The target, a DUF3617 domain-containing protein from Sphingomonas: MMMRRCAAAAALCLSLAACGSKPTVDETNASVEDVSQAVREASGEEGLLRPGKWQSSVTIEKMSVPGMPPEAAERMQSAMQQPRTAEACLTEEQAKEPGANFFAGNDNCRYDHFRMKGGKIDAQMRCASGAATQVMKMAGTYSSTSYDMRMESDTTGGEAGQAMTMTMRVESRRTGDCDEKAS

The starting design, a 65-residue minibinder: MKKHKGQFGFKIELKETMREILKKILEDYKKKNNDKDDVKKLKKLLKFVEKSFDNMLDVFFNIFG

A model of the two together, with the target as the first chain:
Amino acid sequence: MMMRRCAAAAALCLSLAACGSKPTVDETNASVEDVSQAVREASGEEGLLRPGKWQSSVTIEKMSVPGMPPEAAERMQSAMQQPRTAEACLTEEQAKEPGANFFAGNDNCRYDHFRMKGGKIDAQMRCASGAATQVMKMAGTYSSTSYDMRMESDTTGGEAGQAMTMTMRVESRRTGDCDEKAS
Amino acid sequence: MKKHKGQFGFKIELKETMREILKKILEDYKKKNNDKDDVKKLKKLLKFVEKSFDNMLDVFFNIFG
Repeated sequence: MMMRRCAAAAALCLSLAACGSKPTVDETNASVEDVSQAVREASGEEGLLRPGKWQSSVTIEKMSVPGMPPEAAERMQSAMQQPRTAEACLTEEQAKEPGANFFAGNDNCRYDHFRMKGGKIDAQMRCASGAATQVMKMAGTYSSTSYDMRMESDTTGGEAGQAMTMTMRVESRRTGDCDEKAS
Repeated sequence: MKKHKGQFGFKIELKETMREILKKILEDYKKKNNDKDDVKKLKKLLKFVEKSFDNMLDVFFNIFG
């Protein structure tokens, strides 16, 4: 009887898909505030990242600044390629409110798209600052206890037609509970 | 001991680190170059780099901070 097979398949698919699903966000031509709110709503009360002690590492993987004197460029590249690490506590309050402190006194920014699905993020944003335009692309993977993201930036314009490209990688991992006695 | 107040503190530390690197680069360039116009051009270029980096951090930590 074909009815039992159809009913079982429908119930199974709906029930299993709801458990353990990661947040889904798909925004286009959206403001920073719209994307921040979409992420908050999709993450629910638990937030995107689990509160706790996190170890993070930031590396500038590539940087090109046309017009920079060669000795200055060499100094900058050498200094920037060293990973910068820190350990910090992510509180429950902070985990619930992504975007709360975005752009203190900052430029006009807008997302061309922001996708968050299946533990992956793919986004492109542009910001205007005077005569300069900055296009940023962010892509990577995340979970409630880790992320590995790359951000590429292309900035052009300014008074002298300056340009810059930069690729930044951020790796972060929850390592345990915060040390409440340290504060 | 460094102050690490969540991801916001790390973001501020990274911005300050870039600023310090760029200051040293400008200072060293001035020691080797007497041309005020060349120094002024480099200073403007370094400000451009600093602003671009600050914006990258603000966008990144808007989601993860």

The site was a methionine-rich face of the target's β-sheet, bordered by helices and loops. The binder's first helix lay against target residues Val58, Arg84 and the helix bearing Met76 and Met80. Its second ran from Met68 across Met164, Met166 and Met151 to a pocket around Tyr147.

All structures and outcomes here were computed, and no measurement of affinity supports them. Below, binder residues are spelled out, while three-letter names denote target residues. The parent sequence is the best design at each stage, and it was kept unless a variant ranked higher.

## Variant 1: positions 51, 58 and 62

The substitutions were lysine 51 to glutamate, aspartate 58 to glutamine and asparagine 62 to histidine. The first two sites hardly reached the target, whereas the asparagine hydrogen-bonded to Ser36 and Gly99. The set was predicted to be neutral. Histidine kept both bonds and added one to Tyr111, and glutamine bonded to Asn106, without evident net benefit.

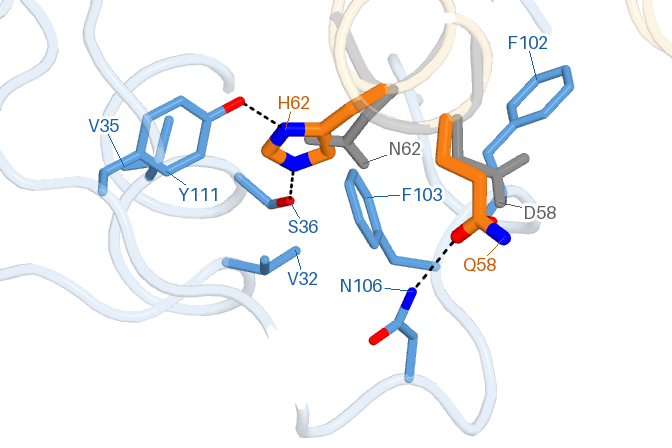
Asparagine 62 to histidine and aspartate 58 to glutamine near Ser36, Asn106 and Tyr111, with old side chains gray, new ones orange and target residues blue. These views use one predicted model apiece and draw its polar contacts as dashes; only those that persist from model to model count as bonds in the text.

## Variant 2: positions 44, 53 and 64

This variant changed lysine 44 to histidine, phenylalanine 53 to valine and phenylalanine 64 to leucine. The lysine had paired with Glu159, residue 53 had touched Ile60 and Met166, and residue 64 had occupied the Tyr147 pocket. The ranking hardly moved. Valine kept Met166 and leucine kept Tyr147 and Met149, suggesting that smaller nonpolar groups sufficed.

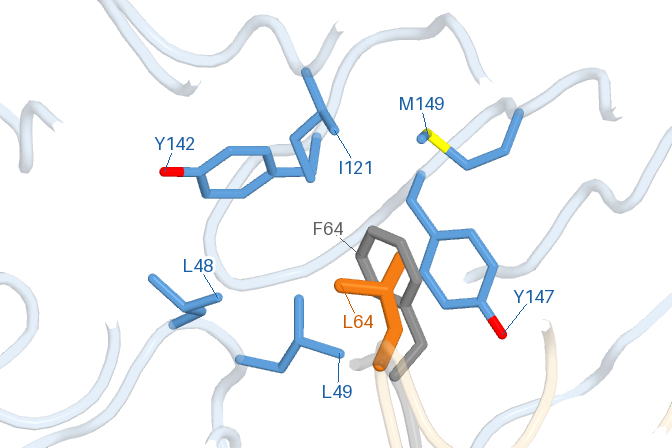
Phenylalanine 64 to leucine, with Leu49, Ile121, Tyr147 and Met149.

## Variant 3: positions 6, 44 and 64

Glycine 6 to serine, at a site grazing Cys89, accompanied lysine 44 to arginine and phenylalanine 64 to tyrosine. The calculation favored this variant, and all three substitutions entered the parent sequence. Yet arginine lost the Glu159 salt bridge, and tyrosine made no stable contact. Methionine 1 now lay against Gln55, Ala86 and Glu87, which may have helped, but no single substitution could be credited.

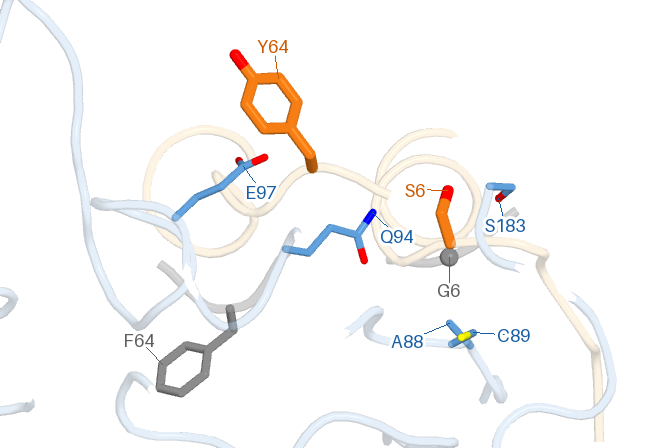
Phenylalanine 64 to tyrosine and glycine 6 to serine, with Ala88, Cys89 and Gln94, the old binder overlaid on the new pose.

## Variant 4: positions 7, 54 and 64

Glutamine 7 to proline, aspartate 54 to asparagine and tyrosine 64 to phenylalanine altered residues with little or no target contact. The predicted effect was neutral. Proline met Leu90 and phenylalanine returned to its pocket, so refilling that pocket did not guarantee a gain.

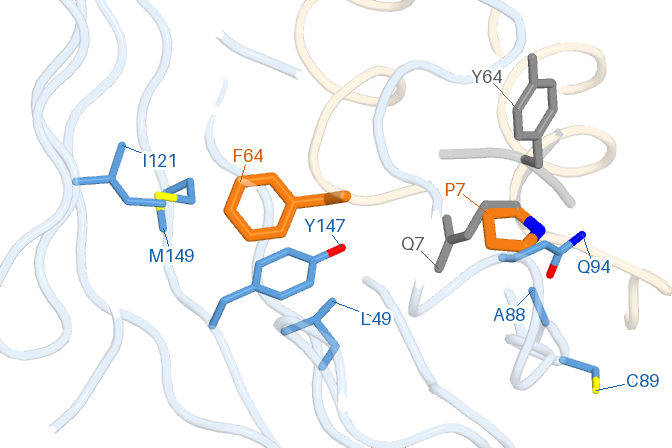
Tyrosine 64 to phenylalanine and glutamine 7 to proline, with Ala88, Ile121 and Tyr147, the old binder overlaid on the new pose.

## Variant 5: positions 6, 56 and 64

Serine 6 to glycine and tyrosine 64 to phenylalanine were combined with methionine 56 to phenylalanine, at a site touching Met151, Ser153 and Met166. The variant ranked lower. Both rings made additional contacts, but the binder's N-terminus lost a backbone bond to Glu87 and some packing. A more flexible glycine may have loosened that segment.

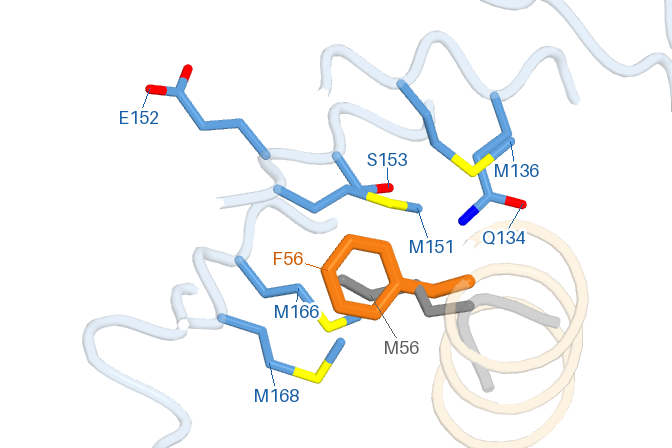
Methionine 56 to phenylalanine among Met136, Met151, Met166 and Met168.

## Variant 6: positions 14, 29 and 57

The substitutions were leucine 14 to tyrosine, tyrosine 29 to glycine and leucine 57 to alanine. The old side chains had touched Val58 and Arg84, Pro69, and Met168, respectively. The calculation showed no clear preference. The new tyrosine also reached Ile60, Met80 and Met168, perhaps compensating for the two truncated residues, which lost contact.

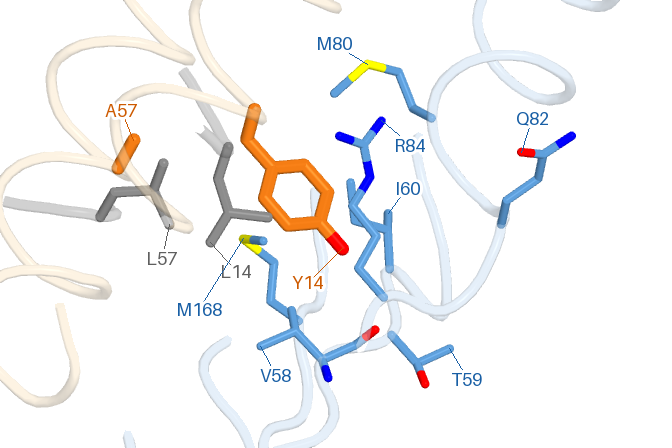
Leucine 14 to tyrosine and leucine 57 to alanine, with Val58, Ile60, Met80 and Met168.

## Variant 7: positions 24, 48, 49 and 61

This variant carried lysine 24 to methionine, phenylalanine 48 to tryptophan, valine 49 to arginine and phenylalanine 61 to methionine. Residues 48 and 49 had shared Met164, residue 61 had touched Val58, and the lysine had skimmed Arg75. The calculation strongly disfavored the combination. The binder shifted, tryptophan lost Thr155 and Met164, and arginine lay against Val65 and Met164. Extra bulk and charge on this nonpolar patch were plausible causes.

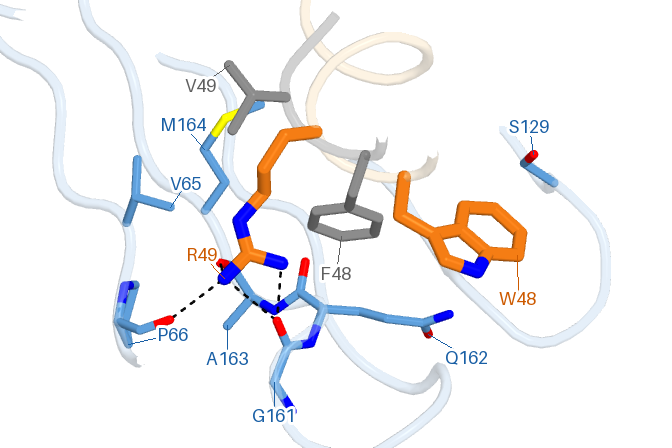
Phenylalanine 48 to tryptophan and valine 49 to arginine near Val65, Gln162 and Met164.

## Variant 8: positions 4, 21 and 64

Histidine 4 to arginine and isoleucine 21 to glutamine came with tyrosine 64 to serine. The histidine's backbone had bonded to Glu87, and the isoleucine had rested on Ala79. The variant ranked level with the parent sequence. Arginine moved to Cys89 and methionine 1 lost its contacts, so that terminal arrangement appeared dispensable here. Serine, like tyrosine, stayed disengaged.

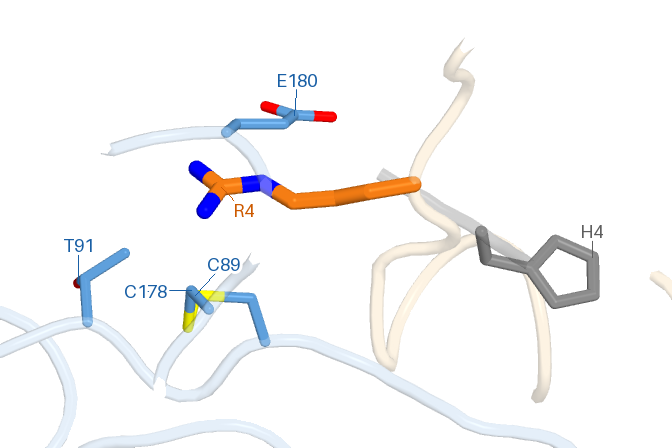
Histidine 4 to arginine near Cys89 and Thr91, the old binder overlaid on the new pose.

## Variant 9: positions 1, 25, 44 and 65

The changes were methionine 1 to glutamate, isoleucine 25 to tryptophan, arginine 44 to asparagine and glycine 65 to asparagine. The methionine had touched Glu87 and its neighbors, the isoleucine Ala72, Arg75 and Met76, and the glycine Gln94. Together they were predicted to destabilize the complex. Glutamate disengaged, possibly repelled by Glu87, and tryptophan kept only Ala72, suggesting a poor fit against the target helix.

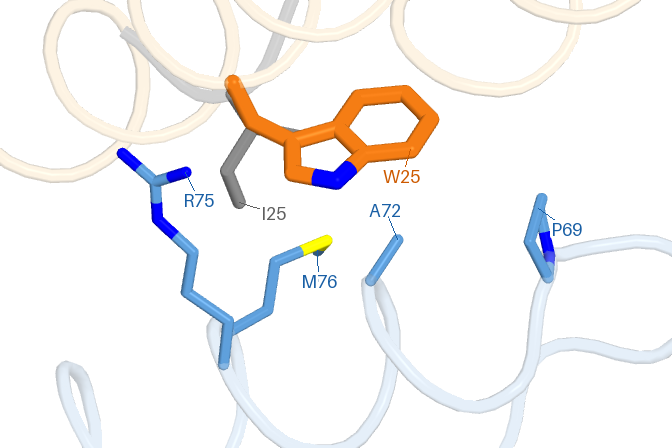
Isoleucine 25 to tryptophan beside Ala72, Arg75 and Met76.

## Variant 10: positions 10, 48 and 51

Phenylalanine 10 to histidine and phenylalanine 48 to arginine joined the peripheral lysine 51 to leucine. The first ring had spanned Ser56, Val58 and Arg84 through Ala86, and the second had covered Thr155 and Met164. The set was predicted to be deleterious. Histidine kept only Ser56 and Ala86, while arginine bonded to the backbones of Gly157 and Gln162. Those bonds probably failed to repay the loss of nonpolar packing.

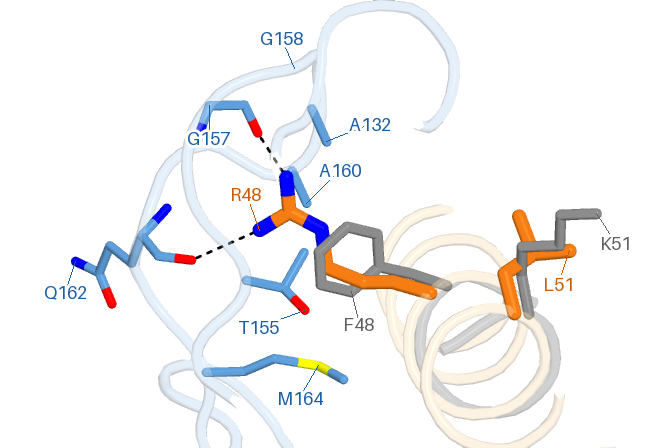
Phenylalanine 48 to arginine and lysine 51 to leucine, with Thr155, Gly157, Gln162 and Met164.

## Variant 11: positions 3, 32, 44 and 63

This variant combined lysine 3 to isoleucine, lysine 32 to aspartate, arginine 44 to glycine and isoleucine 63 to leucine. Lysine 32 had paired with Glu71 and isoleucine 63 had touched Ala100, while the others were marginal. The ranking was essentially unchanged. The salt bridge vanished, perhaps offset by leucine reaching Phe114 and Met138.

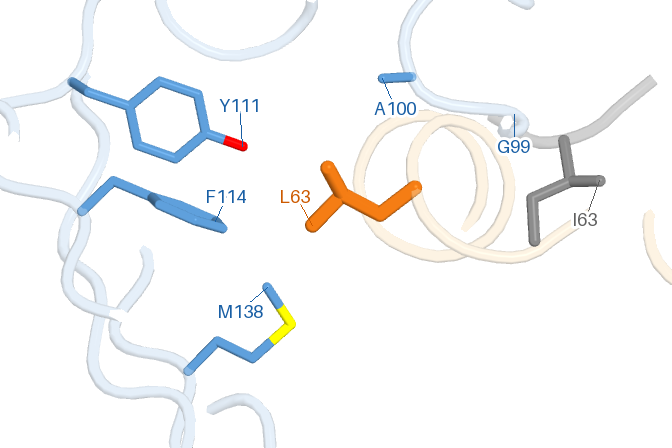
Isoleucine 63 to leucine near Ala100, Phe114 and Met138, the old binder overlaid on the new pose.

## Variant 12: positions 28, 42 and 46

Aspartate 28 to tyrosine replaced the partner of Arg75, while leucine 42 to valine and leucine 46 to tyrosine altered two neighbors of Met68. The calculation was indifferent. The salt bridge was lost, but tyrosine 46 covered Met68 and Pro69, suggesting an accommodating edge.

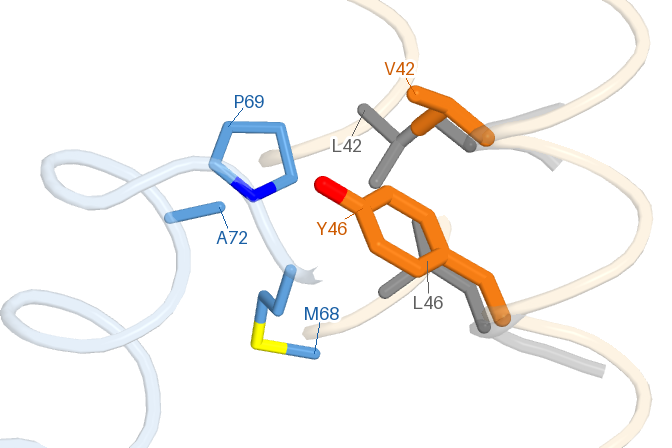
Leucine 46 to tyrosine and leucine 42 to valine, with Met68 and Pro69.

## Variant 13: positions 56, 59 and 64

Methionine 56 to phenylalanine and tyrosine 64 to phenylalanine recurred, now with valine 59 to glutamine. The valine had touched Met125, Met136 and Met151. The predicted result was neutral. Glutamine lost Met151 but bonded to Asn106. Both phenylalanines had featured in variant 5, so its decline could not be blamed simply on them.

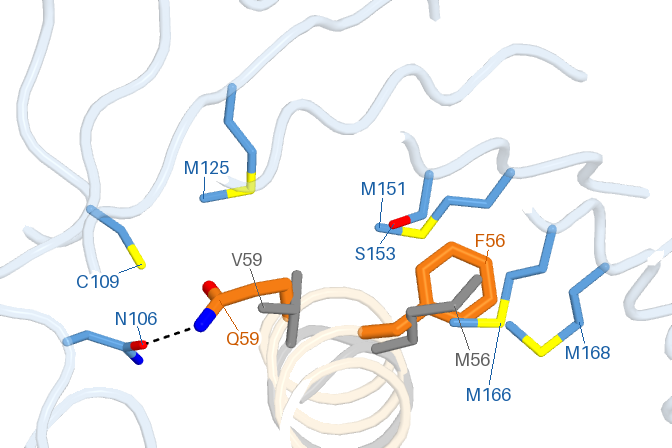
Methionine 56 to phenylalanine and valine 59 to glutamine, with Asn106, Met125 and Met151.

## Variant 14: positions 48, 52 and 54

The substitutions were phenylalanine 48 to leucine, serine 52 to threonine and aspartate 54 to asparagine. Residues 48 and 52 had both touched Met164, and the serine had bonded to Gln134 and Thr155. The variant ranked alongside the parent sequence. Leucine retained Met164 and threonine still bonded to both partners, apparently preserving the chemistry that mattered.

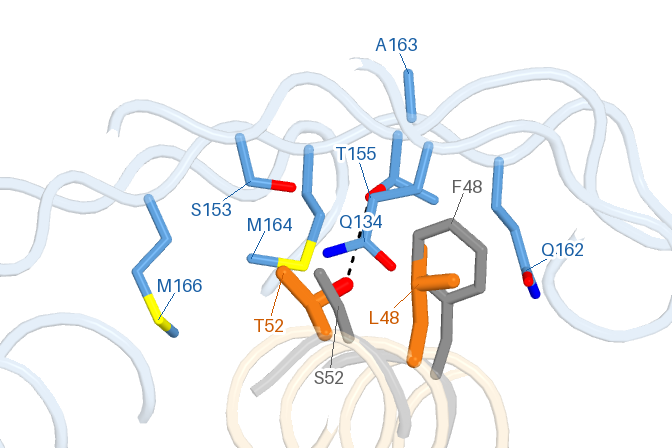
Phenylalanine 48 to leucine and serine 52 to threonine, with Gln134, Thr155 and Met164.

## Variant 15: positions 28, 44 and 61

Aspartate 28 to serine and arginine 44 to lysine accompanied phenylalanine 61 to isoleucine. The aspartate had paired with Arg75, and the ring had rested on Val58. This variant was disfavored by the calculation. Serine hydrogen-bonded to Arg75, and isoleucine traded Val58 for Val170. Because variant 12 had tolerated losing the salt bridge, the missing ring was the likelier cause.

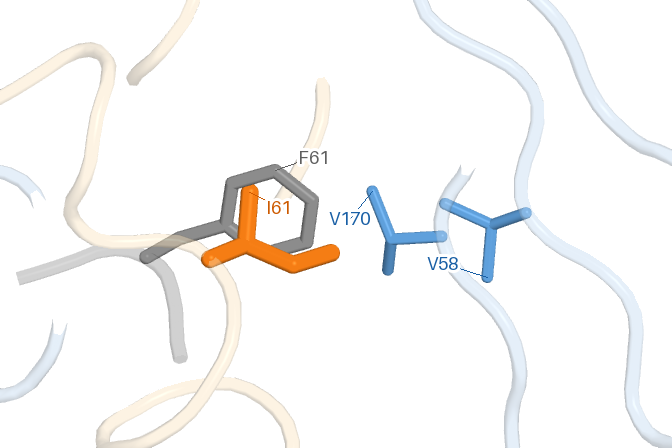
Phenylalanine 61 to isoleucine, with Val58 and Val170.

## Variant 16: positions 44, 46, 55 and 60

This variant changed arginine 44 to leucine, leucine 46 to glutamine, asparagine 55 to lysine and phenylalanine 60 to leucine. Residue 46 had touched Met68, the asparagine had bonded to Ser129 and Gln134, and the ring had reached from Tyr147 to Val170. No clear change was predicted. Glutamine disengaged, but lysine lay along Gln134 and Met136, and leucine 60 kept Met151, Met168 and Val170, which seemed sufficient.

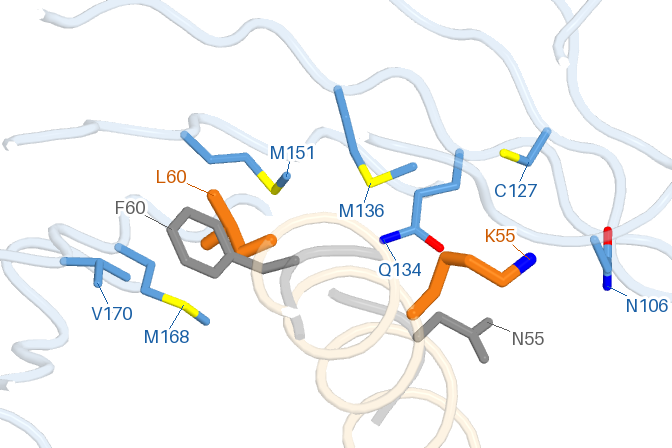
Phenylalanine 60 to leucine and asparagine 55 to lysine, with Gln134, Met151 and Val170.

## Variant 17: positions 5, 53, 62 and 64

The substitutions were lysine 5 to histidine, phenylalanine 53 to tyrosine, asparagine 62 to glycine and tyrosine 64 to phenylalanine. Only residue 53 had made firm contact, with Ile60 and Met166. The set was predicted to be neutral. Tyrosine 53 added Met168, glycine's backbone bonded to Gly99, and phenylalanine refilled its pocket. Weakened contacts at serine 52 may have offset these gains.

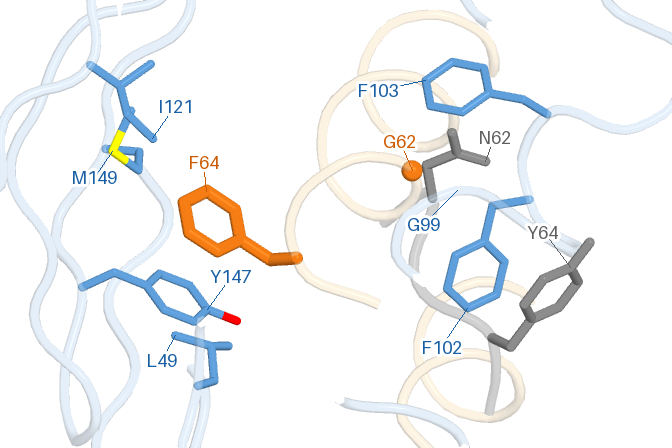
Tyrosine 64 to phenylalanine and asparagine 62 to glycine, with Gly99, Ile121 and Tyr147, the old binder overlaid on the new pose.

## Variant 18: positions 1, 4, 48 and 64

Methionine 1 to leucine and histidine 4 to phenylalanine altered the segment beside Glu87. With them came phenylalanine 48 to leucine, over Met164, and tyrosine 64 to phenylalanine, at a disengaged site. The combination was predicted to stabilize the complex and was carried forward. Leucine 1 added Thr85, and phenylalanine 4 covered Ala86 and Ala88 while keeping the backbone bond. Leucine 48 held Thr155 and Met164, and phenylalanine 64 occupied its pocket. Since the latter two had appeared in neutral variants, the N-terminal packing was a plausible, though untested, source of the gain.

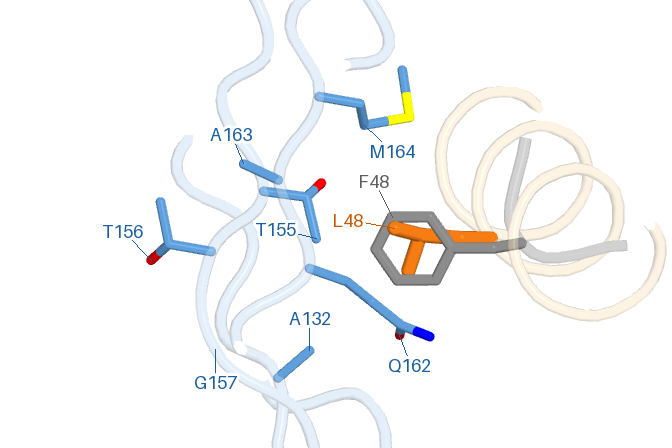
Phenylalanine 48 to leucine near Thr155, Gln162 and Met164.

Variant 18 was the best design overall and ranked higher than the start, with a confidently predicted interface. It differed by leucine 1, phenylalanine 4, serine 6, arginine 44 and leucine 48.

The final sequence: LKKFKSQFGFKIELKETMREILKKILEDYKKKNNDKDDVKKLKRLLKLVEKSFDNMLDVFFNIFG

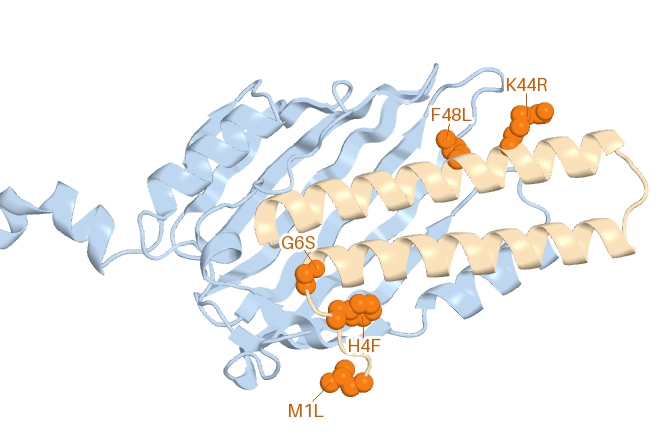
The final complex, with the target pale blue, the binder pale orange and side chains differing from the start as orange spheres.

The predictions favored a largely nonpolar binding face, although no substitution was tested alone. Binder positions 49, 53, 56, 59 and 60 carried hydrophobic side chains onto the methionine-rich surface, beside a small hydroxyl-bearing residue at 52 for Gln134 and Thr155. Position 48 suited leucine or phenylalanine. The best design also kept phenylalanines at 10 and 61 and isoleucine at 25, and laid nonpolar residues 1 and 4 along the Glu87 strand. Phenylalanine 64 filled the Tyr147 pocket but appeared optional, as did the peripheral salt bridges.

The calculation disfavored combinations with tryptophan at 25 or 48, arginine at 48 or 49, glutamate at 1, histidine at 10, a return to glycine at 6, or loss of the ring at 61. These were the substitutions to avoid, and extra contacts alone were no assurance of better predicted binding.